The target is a NIPSNAP domain-containing protein.

Target sequence: MNPKPIVDHRTYTIRPRGMAEFLDVFERLAMPVLLRHLGRPLAFYTSCIGPLNQVVHLWGYDSLDDFEKRALARDSDPDFREYLQSSAHLVIAQETRIIRPVRFQSLL

Starting antibody Fv, numbered sequentially along each chain: VH: QVQLQESGPGLVKPSQTLSLTCSFSGFSFDTYTNRVGWIRQPSGKGLEWLAHISWDDWIVYNPSLKSRLTISKDTSKNQVSLKITSVTAADTAVYFCAHSGELISSFEYWGQGTLVTVSS VL: DIQMTQSTSSLSASVGDRVTITCRASQSIHGALNWYQQKPGKAVKLLIYYTSNLQSGVPSRFSGSGSGTDYTLTISSLQQEDFATYFCQQWRSYHFTFGQGTKLEIK

This is the structural model for those sequences.
Amino acid sequence: MNPKPIVDHRTYTIRPRGMAEFLDVFERLAMPVLLRHLGRPLAFYTSCIGPLNQVVHLWGYDSLDDFEKRALARDSDPDFREYLQSSAHLVIAQETRIIRPVRFQSLL
Amino acid sequence: QVQLQESGPGLVKPSQTLSLTCSFSGFSFDTYTNRVGWIRQPSGKGLEWLAHISWDDWIVYNPSLKSRLTISKDTSKNQVSLKITSVTAADTAVYFCAHSGELISSFEYWGQGTLVTVSS
Amino acid sequence: DIQMTQSTSSLSASVGDRVTITCRASQSIHGALNWYQQKPGKAVKLLIYYTSNLQSGVPSRFSGSGSGTDYTLTISSLQQEDFATYFCQQWRSYHFTFGQGTKLEIK
């Protein structure tokens, strides 16, 4: 399996006692539009130990140009704006970074 | 294994408050993603969702009934309660509680239901 | 509110038949649809979540499909134990609504 060469690693900090509502809004409003424009996420997690109230999710792209193209399509979709409006009161902070896979032979 | 059991008064007079209790095992509200909801079914009719409460105290009510509903939890007793005020014959139904774990918007496990009749 | 309509309230079929139950939403629900089975004297059982995902322990003869407003539950080869009432439920809105149910009777 060939991993995506560009991965967007995202961490959102969610308002205390806001996680159940955030996950509901994300699945109901965000996931349909994200699946349409970005495809399936590589991973989606919530924090268990350490900094609490966080979600960590990863999205793969073929290149930085692919990342920009897909982000523009997502951002132009009215359904994504609906998600942003409905979740604004829940997201305290977000951090993103672009990372690359390591292809160890022992894992291939 | 998740199990839920409803208990209620059986018979309630019009204008009184209906109180229902869902006792559960196999999960704790202290742990992540748990949600318990209430659904009712009048005789020969479909299912009507009433309310749910999540592990972090997020509550959602059916808007057509919201002014009459109160849902609460008691994590030390593994119970979730529902109150419906000012009942009428339209509130006669089988009442179910149901649990969502990993499938946030799905009711994975249901109780057997308890019949409540509103009659003078 | 999003209304869910199951146009067939009762349906008769024989063991071995392929059975299709339909559900229509009053507006697009983007696949946010579950199917449940209710048998007399038994707890309600989740069969299908998110249009087409089979819940653990549900036989592979059950399948779901659909998009937009139109969704179906299919039983590929009906068995005696499939006698039940089947409900769809949408979760596109946080105000969950159910279809009125389709009762499947086996001859």

All structures and binding outcomes here are computed predictions, with no measurements behind them.

Trial 1: What happens when VH takes Y to A at position 32 and S to R at position 54? Y32 rests against target T46 and hydrogen-bonds to it, while S54 grazes target A20.

Result: A large predicted loss. The variant cannot be placed reliably on the target, and neither substitution can be blamed individually.

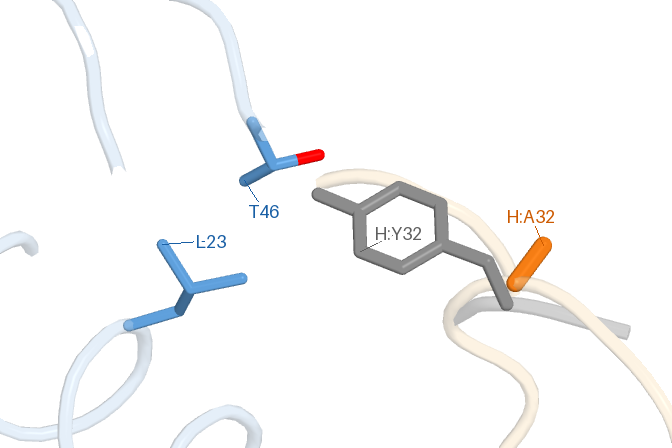
VH Y to A at position 32, overlaid on the earlier pose, with the old side chain gray, the new one orange and target L23 and T46 blue. These views use one predicted model apiece and draw its polar contacts as dashes; the discussion ignores those that don't recur across predictions.

Trial 2: How does W to Q at VH position 58 fare? The tryptophan lies against target A20, E21 and D24.

Result: This is predicted to diminish binding sharply. No dependable pose emerges, but glutamine probably cannot replace the broad ring covering this helical patch.

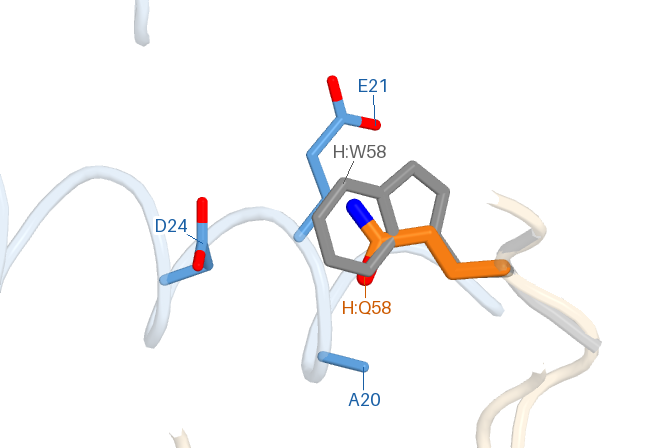
VH W to Q at position 58, overlaid on the earlier pose beside target A20, E21 and D24.

Trial 3: What about S to N at VH position 105 with R to E at VL position 92? S105 brushes target D24 and E27. R92 hydrogen-bonds to the target's R28 backbone and forms a salt bridge with its E82.

Result: The pair is expected to hurt badly, and the binding geometry is uncertain. Glutamate might repel target E82, though the VH substitution could also contribute.

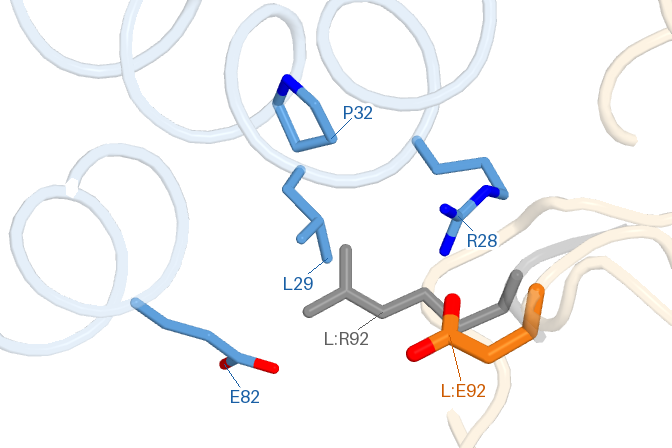
VL R to E at position 92, with target R28, L29, P32 and E82.

Trial 4: What comes of Y to F at VH position 32 and W to Y at VL position 91? Y32 hydrogen-bonds to target T46, and W91 leans on target E27 and R28.

Result: A predicted gain makes this the incumbent, the design that subsequent trials build on. F32 nestles against target L23 and T46, while Y91 only skims the tryptophan's partners. VL R92 picks up target L29, and VL Y94 loses target R28. Phenylalanine may suit the nonpolar leucine, or the smaller VL ring may let its loop settle.

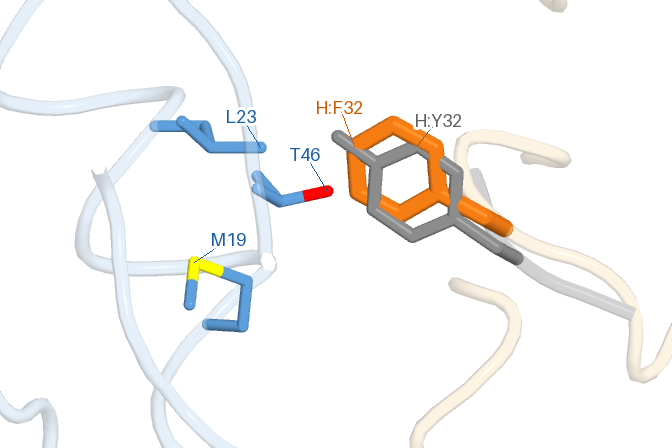
VH Y to F at position 32, with target M19, L23 and T46.

Trial 5: How do D to Y at VH position 57 and Y to R at VL position 91 play out? D57 forms a salt bridge with target R17, and Y91 lightly touches target E27 and R28.

Result: Predicted binding holds level, so the incumbent stays. Y57 has no stable partner. R91 pairs with target D24 but presses against the like-charged target R28. VH S105 gains a hydrogen bond to target E27, while VL Y50 leaves target L35. These effects may cancel.

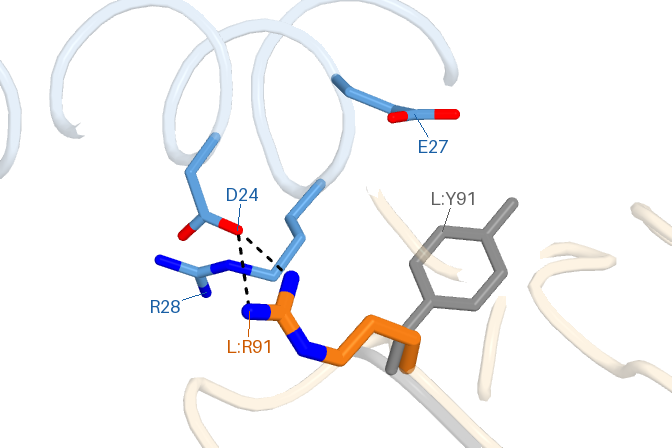
VL Y to R at position 91, with target D24, E27 and R28.

Trial 6: What follows from I to R at VH position 104 and R to F at VL position 92? I104 touches target L23, while R92 engages target R28, L29 and E82.

Result: The combination is expected to reduce affinity. R104 keeps its leucine contact and adds salt bridges to target D24 and E27. F92 holds target R28 but loses L29 and E82, and VL also slips off target P32 and L35. Those losses may outweigh the gains, which include VH R35 pairing with target D24.

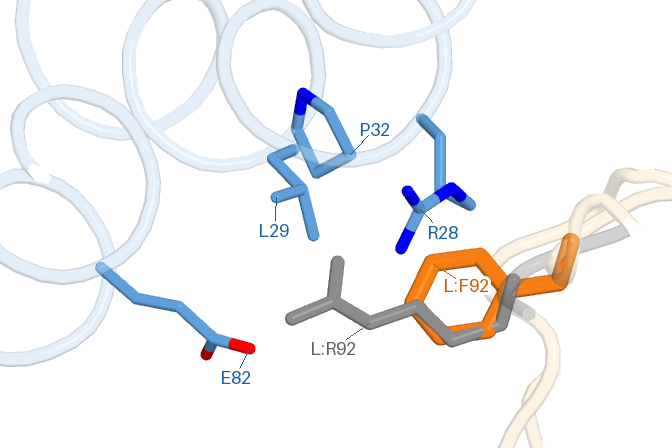
VL R to F at position 92, with target R28, L29, P32 and E82.

Trial 7: What does A to N at VL position 32 do? The alanine makes no lasting contact with the target.

Result: It is predicted to boost binding and joins the incumbent. N32 sits against target R28 and hydrogen-bonds to its backbone, although VH D56 stops packing against target R17. The amide probably supplies reach and polarity that alanine lacks.

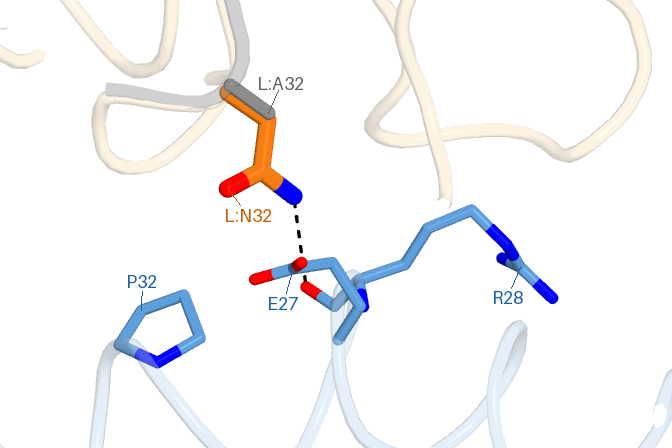
VL A to N at position 32, with target E27, R28 and P32.

Trial 8: What if VH takes F to Y at position 32? The phenylalanine rests on target L23 and T46.

Result: Little change is predicted, and F32 stays. The tyrosine only grazes target T46, suggesting that its hydroxyl adds little in this setting.

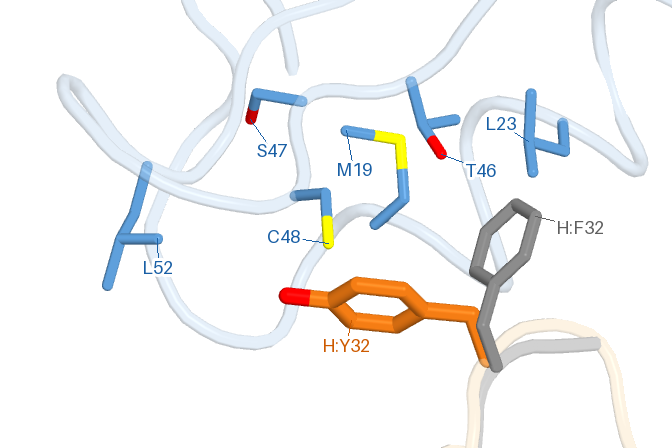
VH F to Y at position 32, with target M19, L23, T46, S47, C48 and L52.

Trial 9: How does F to Y at VH position 32 fare alongside H to P at VL position 95? F32 contacts target L23 and T46, whereas H95 has no consistent target partner.

Result: The pair is expected to enhance affinity, and both enter the incumbent. Y32 meets target M19 and T46, hydrogen-bonding to the latter. P95 stays off the target, but its neighbor Y94 now hydrogen-bonds to target D24, and VL F96 reaches target R28. Since tyrosine alone makes little difference, proline likely matters, perhaps by stiffening its loop in a useful shape.

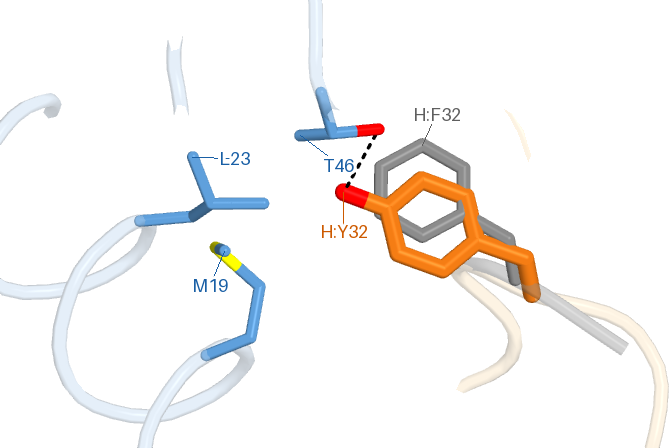
VH F to Y at position 32, with target M19, L23 and T46.

Trial 10: What about Y to D at position 32 and I to L at position 104, both in VH? Y32 touches target M19 and T46, and I104 lies against target L23 and E27.

Result: A predicted tie leaves the incumbent in place. D32 loses the ring's contacts, and L104 merely brushes the isoleucine's partners. The contacts do not explain why this costs so little.

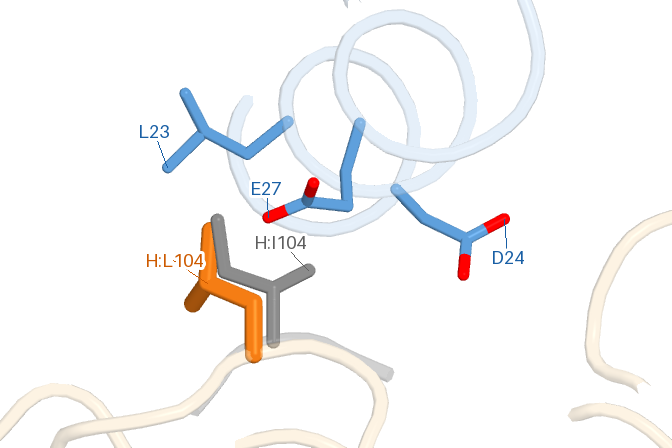
VH I to L at position 104, with target L23, D24 and E27.

Trial 11: What is the effect of W to M at VH position 55? The tryptophan covers target M19 and A20.

Result: Expected affinity hardly moves, and W55 is retained. Methionine finds no steady contact, and VH Y32 loses its hydrogen bond to target T46, so both interactions seem dispensable here.

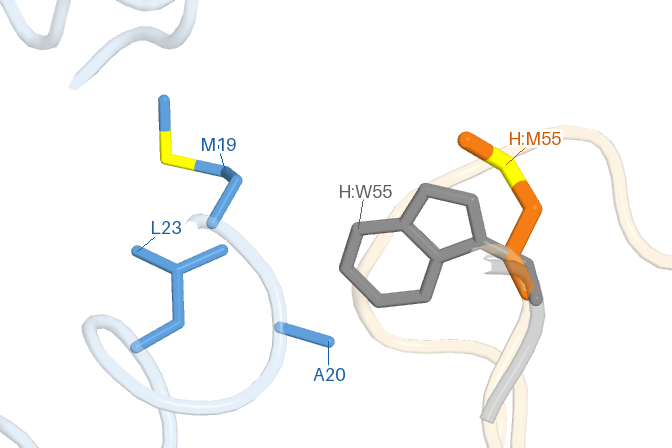
VH W to M at position 55, with target M19, A20 and L23.

Trial 12: What happens when VL takes Y to G at position 50 and R to N at position 92? Y50 leans on target L35, and R92 contacts target R28, L29 and E82.

Result: A predicted loss. G50 no longer reaches the target, N92 keeps only a hydrogen bond from its own backbone to target R28, and VL F96 loses that same partner. The missing ring, the missing salt bridge or both could be responsible.

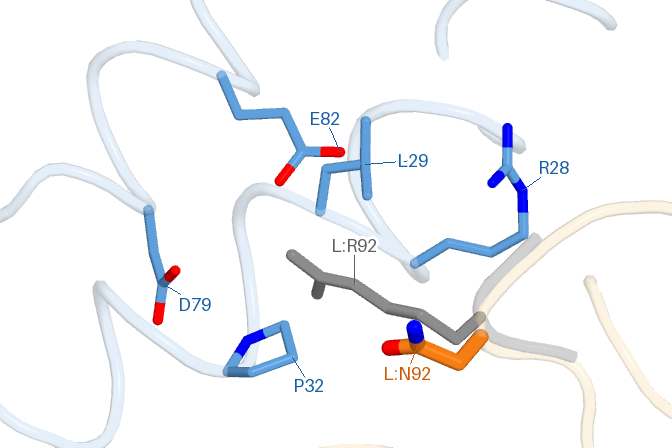
VL R to N at position 92, with target R28, L29, P32, D79 and E82.

Trial 13: How does Y to D at VH position 32 do alone? The tyrosine packs against target M19 and T46 and hydrogen-bonds to the threonine.

Result: It is expected neither to help nor to hurt, so the incumbent stands. D32 has no stable target contact, while VH D56 gains a hydrogen bond to the target's M19 backbone. A ring here appears optional.

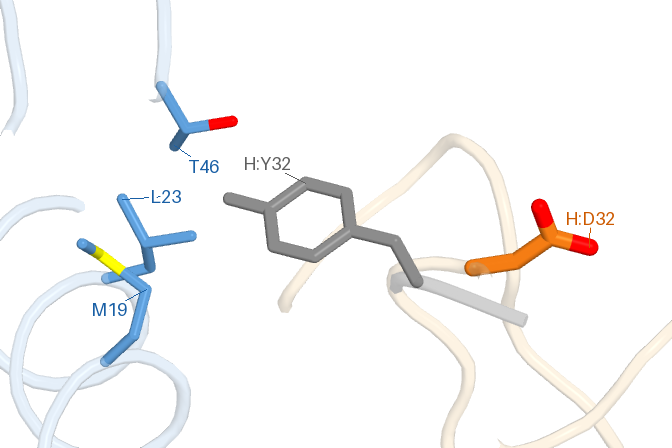
VH Y to D at position 32, with target M19, L23 and T46.

Trial 14: What comes of H to T at position 30 and S to D at position 93 in VL? H30 touches target P32 and hydrogen-bonds to target D79, while S93 skims target R28.

Result: Predicted binding is about the same, and neither is kept. T30 preserves only the proline contact, and D93 sits near the similarly negative target E82. A new salt bridge between VL R92 and target D79 may compensate.

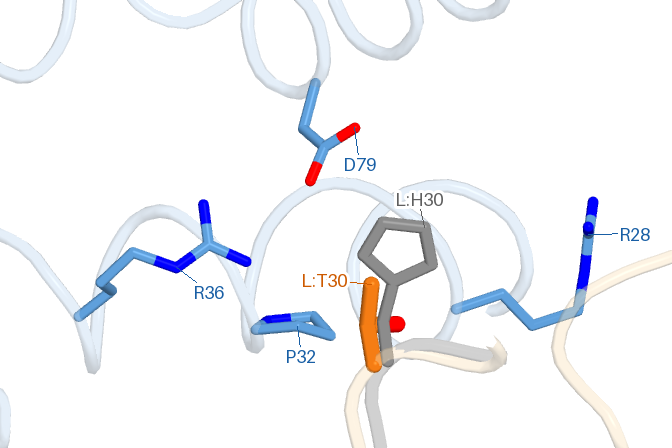
VL H to T at position 30, with target R28, P32, R36 and D79.

Trial 15: What do S to F at position 54 and D to N at position 57 do in VH? S54 just reaches target A20, and D57 pairs with target R17.

Result: The prediction is essentially unchanged, and the incumbent remains. F54 settles against target A20, possibly offsetting the salt bridge that neutral N57 cannot make.

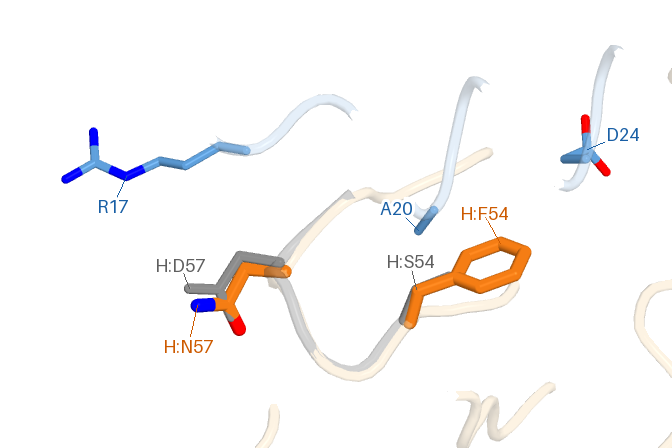
VH S to F at position 54 and D to N at position 57, with target R17, A20 and D24.

The best design comes from trial 9 and represents a large predicted gain over the start, with a confidently modelled interface. VH ends as it began, while VL carries A to N at position 32, W to Y at position 91 and H to P at position 95.

Final design: VH: QVQLQESGPGLVKPSQTLSLTCSFSGFSFDTYTNRVGWIRQPSGKGLEWLAHISWDDWIVYNPSLKSRLTISKDTSKNQVSLKITSVTAADTAVYFCAHSGELISSFEYWGQGTLVTVSS VL: DIQMTQSTSSLSASVGDRVTITCRASQSIHGNLNWYQQKPGKAVKLLIYYTSNLQSGVPSRFSGSGSGTDYTLTISSLQQEDFATYFCQQYRSYPFTFGQGTKLEIK

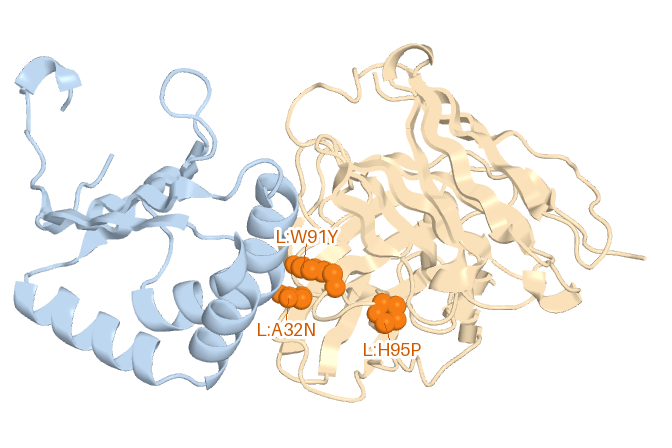
The final complex, with the target pale blue, the binder pale orange and side chains that differ from the start as orange spheres.

The predictions favor a binder that covers the target's helical surface around A20 and D24 and surrounds its R28. That means a broad aromatic ring at VH 58, a hydrogen-bonding amide at VL 32 and probably proline at VL 95 to position the neighboring rings. Arginine at VL 92, within reach of target E82, also looks important: every variant replacing it is predicted to lose affinity, though each carries a second substitution. Tyrosine at VL 91 belongs to a favored pair but is never tested alone.

VH 32 and 55 appear tolerant, and extra salt bridges do not guarantee a predicted gain. The predictions argue against trading VH W58 for glutamine, giving up the positive charge at VL 92, or combining alanine at VH 32 with arginine at VH 54.